Side-chain changes in a minibinder against a DUF2271 domain-containing protein

The target is a DUF2271 domain-containing protein from Flavobacteriaceae.

Target sequence: MKPFIKQSLIVVCLFFFAFQASAQATKYKGMLQMSNYNGLEAYVVVSLIDAKGNAEKTLYMMGPDEKWYNGFKDWFAKLSKKKEKLNAITGASVAGGDRSTFTFTIDEAKINKGYKIRFESSVEDQKNYISDLEIPFTTEAVTKKTDGTGYIRYVKLSKVQ

Starting binder sequence: QPPAEERLTAWGRELARKFGLSPEEFYRRLQEARARRAAAGLDADDEDYVTMDLLTELEEEAQ

Predicted structure:
């Protein structure tokens, strides 16, 4: 192989590795405690909100049946029409008083950049909370308990090492 | 010393059964997870965080 062809192969390989290194997905374990509300099981969607307040992507979906997703007043209007693959990030709905665990991935380069992790909650025949709970995506906030305002009592997050 | 089953939370006992661990082995693993959190400067006193970390380890081992 001629010398300049070998150099081109090396540059392409280094570019590929550099591109891969810039996409740093980090996994988080979440624990969600529902309040003792009376009603049907809640659907809860976890979304990444950018610094301008725009819904960027879905992180997790607590509710398996898509026929109920239109109860998410903001998520359904903003994110449901994106071609996201939800099957690997979807789990069971959650009852009042339940403790549930879930996992999600997020680009760690977005930490301390004004992003938020938003929990939108929906119960059939009851009020929907677009912002039941929000966690700033900051070094400090992701290590603390965050209290909810609607159907969610609190959430705790732990970064997976 | 009290038996490990009495030193676990209800959630801890449920997880020990789910992953086929004796209460003693689960408790030992909890203390190891606690030590790692403390070494990393993270909250090691809130049992929920220690349990969440161990649960992550157990789920990864089961894959």

All structures and outcomes here are computed, so each verdict reflects a prediction about the interface and not a laboratory measurement.

1. The first variant changes the binder's Arg37 to Thr and Leu55 to Asn. In the starting design, which is the initial baseline, Arg37 in helix 2 hydrogen-bonds to target Ser158, and Leu55 in helix 3 rests against target Lys29 and Thr101. The variant ranks far worse, with no reliable placement on the target. Threonine probably cannot match arginine's reach, and asparagine puts a polar amide where a hydrocarbon lay, but either could be responsible.

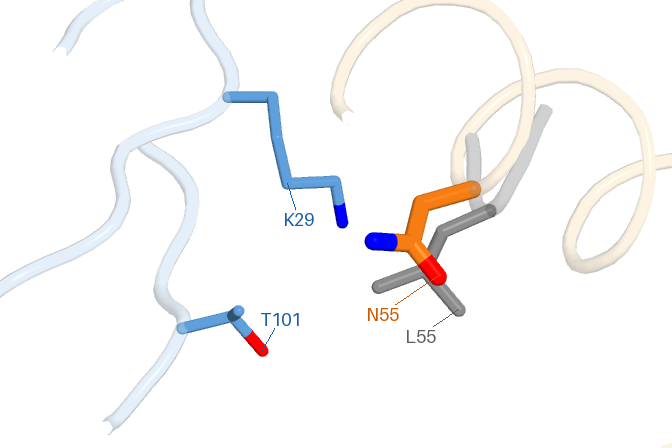
Leu55 to Asn, overlaid on the baseline pose, with the old side chain in gray, the new one in orange and target Lys29 and Thr101 in blue. Dashes in these pictures mark polar contacts in a single prediction; some don't hold up in repeat predictions, and the text doesn't count them.

2. Glu5 to Ser and Thr9 to Ser alter binder loop residues with no stable target contact, while Leu55 to Ile alters the residue lying against target Lys29 and Thr101. This variant ranks better and becomes the baseline. Neither serine engages the target, and Ile55 only grazes leucine's partners. Binder Tyr49 gains contact with target Ser158, while binder Asp53 loses its hydrogen bond to that serine. These shifts do not clearly explain the gain.

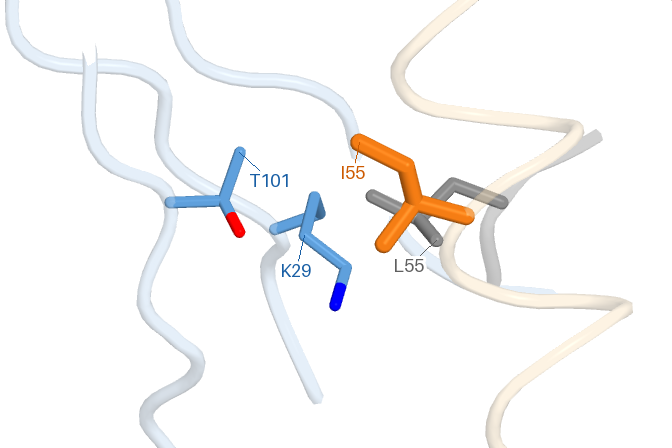
Leu55 to Ile, with target Lys29 and Thr101.

3. Two neighbors in binder helix 3 change, Met52 to Val and Asp53 to Glu. The methionine spreads over target Lys29, Gly30, Met31, Lys156 and Leu157, whereas the aspartate just brushes target Ser158. The modelled interaction gets much weaker. Val52 reaches only Lys29 and Met31, and Glu53 finds no lasting partner. Valine may be too small to cover this patch of strands, although the glutamate could contribute.

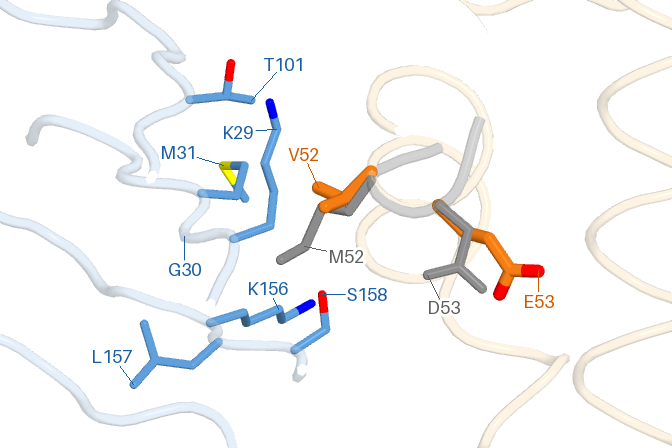
Met52 to Val and Asp53 to Glu, with target residues including Lys29, Met31, Lys156 and Ser158.

4. The next mutations are Tyr49 to Phe and Glu59 to Tyr, both in helix 3. Tyr49 hydrogen-bonds to the backbone of target Thr143 and lies against target Lys156 and Ser158, and Glu59 forms a salt bridge with target Lys29. The pair is computed to be strongly unfavorable. Phe49 sits against target Thr143, Lys144, Lys156 and Ser158 but has no hydroxyl for the hydrogen bond, and Tyr59 makes no persistent contact. Binder Asp53 now pairs with Lys29, which apparently does not compensate for the lost polar interactions.

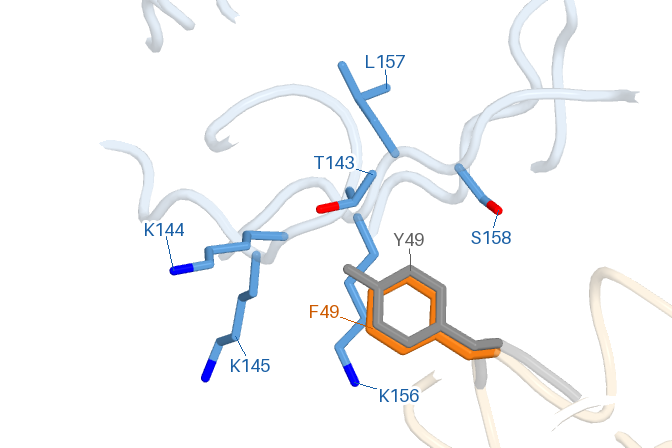
Tyr49 to Phe, with target residues including Thr143, Lys144, Lys156 and Ser158.

5. Asp46 to Glu lengthens a binder loop residue that forms a salt bridge with target Lys156, and Ile55 to Val shortens one that grazes target Lys29 and Thr101. The ranking is essentially unchanged, and the baseline stays. Glu46 keeps the salt bridge and Val55 keeps the light contacts, suggesting that both sites tolerate a small change in length when the chemistry is preserved.

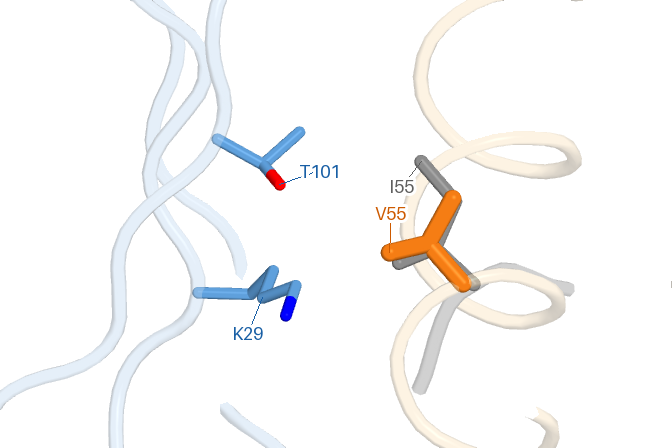
Ile55 to Val, with target Lys29 and Thr101.

6. Asp43 to Asn, in a binder loop, is combined with Val50 to Ala, in helix 3. Neither original residue contacts the target consistently. The variant ranks higher, and both mutations are carried forward. The new residues also stay off the target, and binder Tyr49 loses its contact with target Ser158, so the contacts offer no explanation. An effect within the binder, such as alanine's greater preference for helices, is possible.

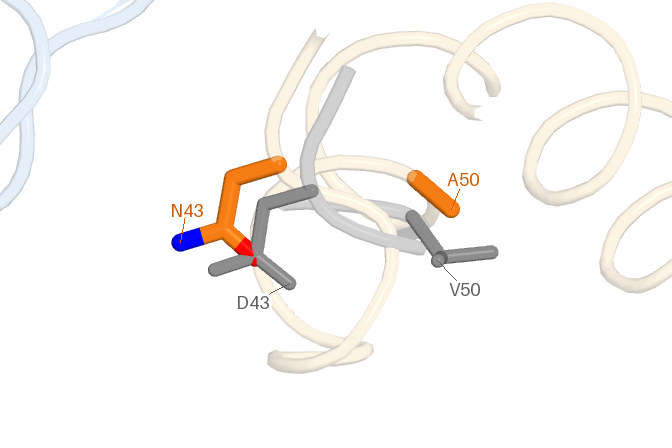
Asp43 to Asn and Val50 to Ala, with no target residue near enough to be drawn.

7. Three helix 3 residues change: Tyr49 to Trp, Asp53 to His and Glu59 to Arg. In the baseline, Tyr49 bonds to the backbone of target Thr143 and leans on target Lys156, Asp53 skims target Ser158, and Glu59 pairs with target Lys29. The result ranks far lower, and the complex cannot be modelled with confidence. Tryptophan is bulkier and lacks the hydroxyl, while the other mutations remove acids and put a positive charge near a lysine. Any of these could disturb the interface.

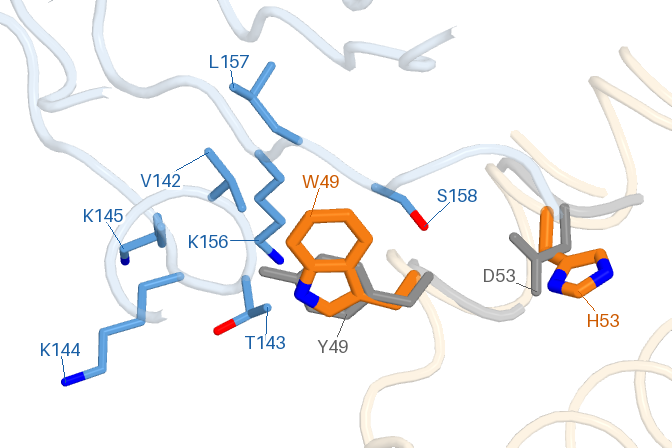
Tyr49 to Trp and Asp53 to His, overlaid on the baseline pose, with target residues including Thr143, Lys156 and Ser158.

8. Asp48 to Glu and Met52 to Ile also lie in helix 3. Asp48 touches target Met31 and forms salt bridges with target Arg99 and Lys156, and Met52 covers target Lys29, Gly30, Met31, Lys156 and Leu157. The modelled interaction gets stronger, making this the new baseline. Glu48 gives up Met31 but keeps the salt bridges, lies along Lys156 and adds a hydrogen bond to target Tyr154. Ile52 retains Lys29, Met31 and, unlike valine, Lys156. Elsewhere, binder Tyr49 bonds to the backbone of target Lys145 and binder Asp53 to target Ser158, while binder Trp11 leaves target Thr101. Glutamate's extra reach is a plausible cause, though the gain belongs to the pair.

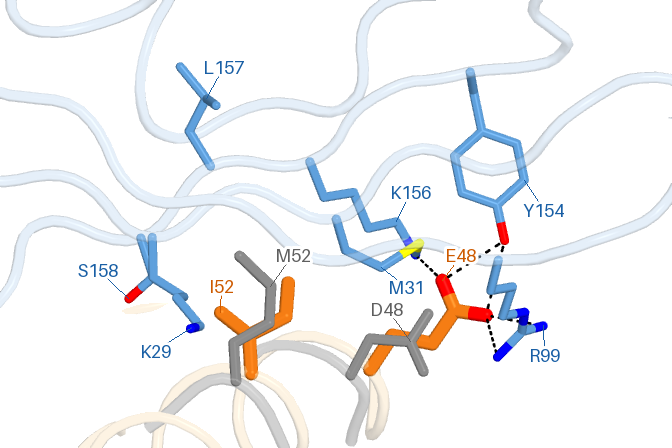
Met52 to Ile and Asp48 to Glu, with target residues including Lys29, Met31, Arg99, Tyr154 and Lys156.

9. This variant carries Tyr49 to Leu and Asp53 to Gln. The tyrosine now bonds to the backbone of target Thr143 and Lys145 and rests on target Lys156, and the aspartate bonds to target Ser158. It ranks far worse. Leu49 keeps only the Lys156 contact, Gln53 has no stable partner, and binder Arg37 also loses its bond to Ser158. Although binder Glu48 gains contact with target Met31, nonpolar packing seems a poor substitute for these hydrogen bonds.

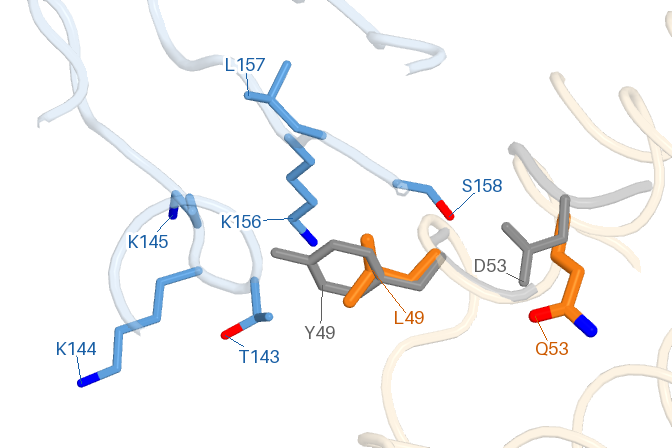
Tyr49 to Leu and Asp53 to Gln, with target residues including Thr143, Lys145, Lys156 and Ser158.

10. Tyr49 to Glu replaces the ring that links target Lys156 with the backbone of Thr143 and Lys145, and Thr56 to Glu replaces a helix 3 residue resting on target Val160. The combination is computed to be highly unfavorable and yields no dependable binding geometry. Despite the nearby lysines, glutamate probably cannot reproduce the ring's packing and hydroxyl, and a charge may be poorly suited to the nonpolar valine.

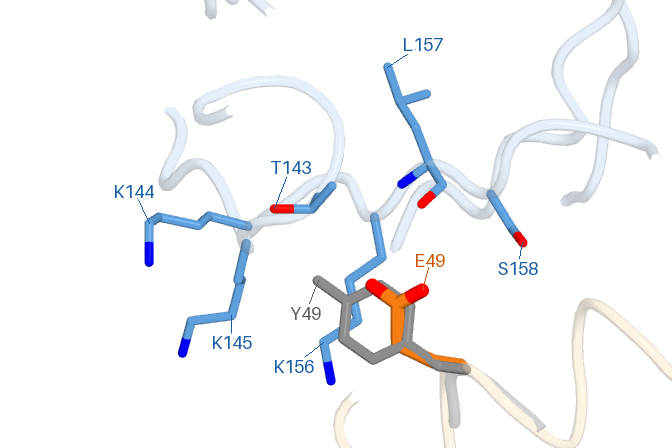
Tyr49 to Glu, overlaid on the baseline pose, with target residues including Thr143, Lys145 and Lys156.

11. Arg37 to Thr returns, now with Glu48 to Gln. Arg37 bonds to target Ser158, while Glu48 pairs with target Arg99 and Lys156 and bonds to target Tyr154. The variant ranks far below the baseline, and its position on the target is uncertain. Glutamine has glutamate's shape but no charge for salt bridges. That is a plausible cause, but Thr37 also appeared in the poorly ranked first variant and may be sufficient alone.

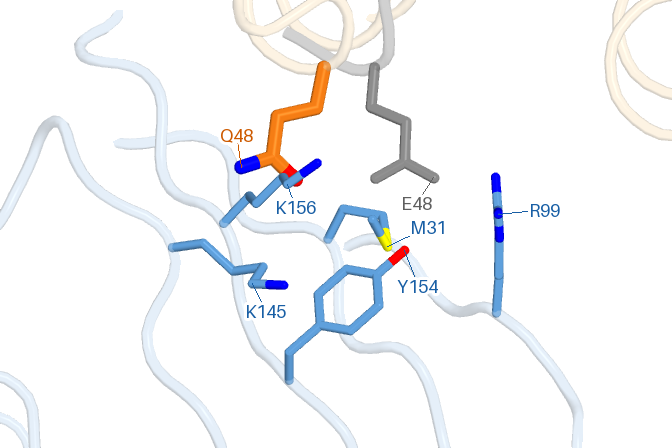
Glu48 to Gln, overlaid on the baseline pose, with target residues including Arg99, Tyr154 and Lys156.

12. Three binder acids are exchanged: Asp46 to Trp, Glu48 to Tyr and Glu60 to Met. Asp46 pairs with target Lys156, Glu48 engages target Arg99, Tyr154 and Lys156, and Glu60 in helix 3 lightly contacts target Val160. The ranking falls steeply, and no trustworthy complex emerges. Large neutral rings probably deprive Arg99 and Lys156 of their countercharges and may crowd the site. The methionine's share is unknown.

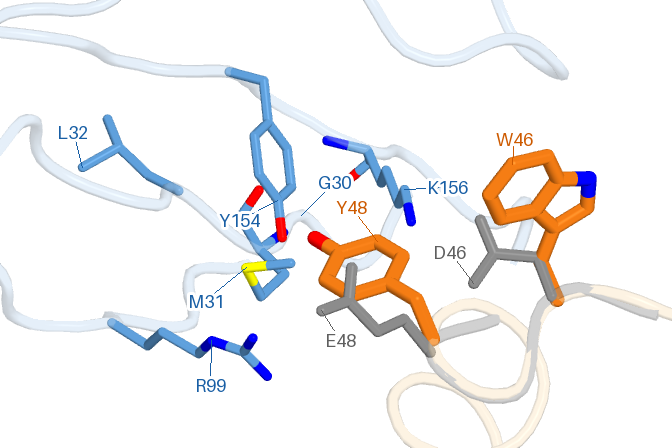
Glu48 to Tyr and Asp46 to Trp, overlaid on the baseline pose, with target residues including Arg99, Tyr154 and Lys156.

13. Glu48 to Gly removes the side chain that engages target Arg99, Tyr154 and Lys156, and Ile52 to Val trims the one covering target Lys29, Met31 and Lys156. The modelled interaction becomes far weaker. Gly48 retains only a faint contact with Lys156, and Val52 again falls short of that lysine. Losing both salt bridges and packing around Lys156 is the likely cost, and glycine may also loosen the helix.

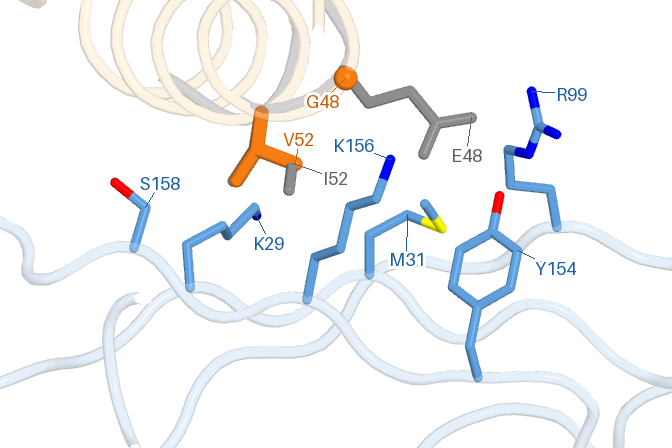
Ile52 to Val and Glu48 to Gly, with target residues including Lys29, Met31, Arg99, Tyr154 and Lys156.

14. Arg37 to Glu reverses the charge of the binder residue bonded to target Ser158, and Thr56 to Ile enlarges the one against target Val160. This variant ranks much lower, without a credible docked arrangement. Isoleucine would seem chemically compatible with valine, so suspicion falls on the loss of arginine's long hydrogen-bond donor, though crowding at position 56 is not excluded.

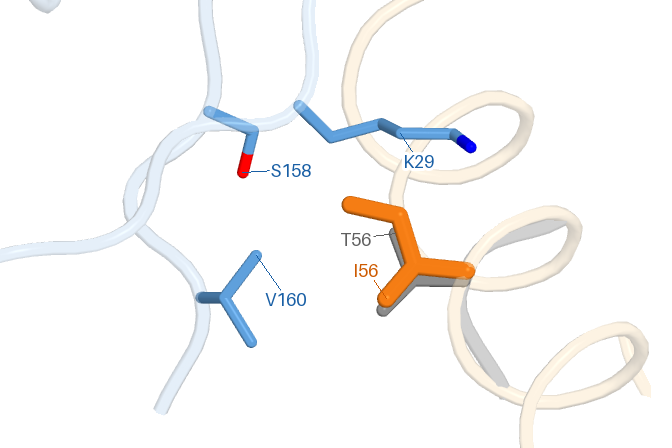
Thr56 to Ile, overlaid on the baseline pose, with target Lys29, Ser158 and Val160.

15. Glu48 to Asp restores the shorter acid at the site facing target Arg99, Tyr154 and Lys156, and Glu59 to Pro replaces the salt-bridge partner of target Lys29. The variant ranks worse. Asp48 keeps its salt bridges and touches target Met31 and Lys156 but misses Tyr154, while Pro59 has no lasting contact. Binder Ile55 settles onto target Lys29 and Thr101, and binder Gln63 bonds to Lys29. These additions may cushion the loss, which could stem from the shorter acid, the missing Lys29 salt bridge or proline's strain on the helix.

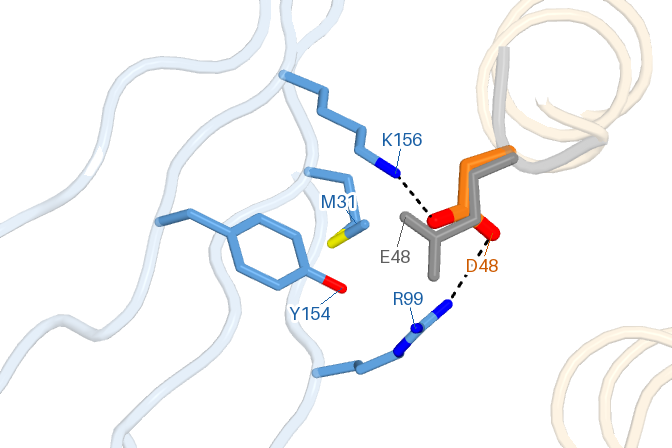
Glu48 to Asp, with target Met31, Arg99, Tyr154 and Lys156.

16. Tyr49 to His is paired with Glu59 to Leu. Tyr49 bonds to the backbone of target Thr143 and Lys145 and lies on target Lys156, and Glu59 pairs with target Lys29. The mutations are computed to be very unfavorable, leaving the binding mode unresolved. Histidine may be too short to reach the backbone, and leucine cannot form a salt bridge.

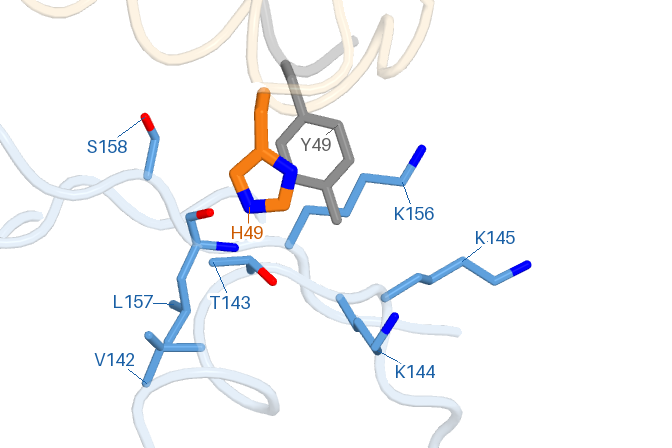
Tyr49 to His, overlaid on the baseline pose, with target residues including Thr143, Lys145 and Lys156.

The best design overall is variant 8, which ranks far better than the start and has a confidently predicted interface. It carries Glu5 to Ser, Thr9 to Ser, Asp43 to Asn, Asp48 to Glu, Val50 to Ala, Met52 to Ile and Leu55 to Ile.

Final binder sequence: QPPASERLSAWGRELARKFGLSPEEFYRRLQEARARRAAAGLNADDEEYATIDLITELEEEAQ

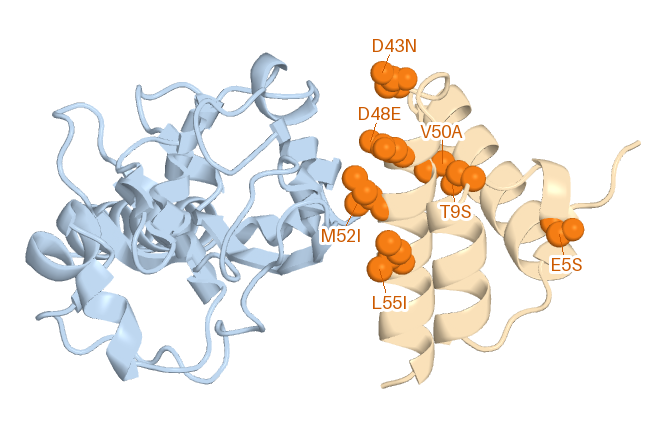
The final complex, with the target in pale blue, the binder in pale orange and the side chains that differ from the start as orange spheres.

The predictions favor a binder whose helix 3 meets the target's basic strand residues with acids and covers the nonpolar surface between them. Since every variant combines mutations, the preferences at single positions remain inferences. Binder position 48 needs a negative charge for target Arg99 and Lys156, preferably glutamate, which also reaches target Tyr154. Position 46 accepts either acid opposite Lys156, and Glu59 supplies the partner for target Lys29. Position 49 favors tyrosine, whose ring rests on Lys156 while it hydrogen-bonds to the backbone of target Thr143 and Lys145. Position 52 suits a hydrophobic residue, isoleucine or methionine, that spans target Lys29, Met31 and Lys156.

Around this core, the favored design keeps binder Arg37 and Asp53 bonded to target Ser158, binder Thr56 against target Val160, and binder Trp11, which was never varied, against target Met31 and Arg99. Position 55 accommodates leucine, isoleucine or valine. The predictions argue against removing the charge at positions 46, 48 or 59, shrinking position 52 to valine, and replacing Arg37 or Tyr49, even with another aromatic residue in the tyrosine's case.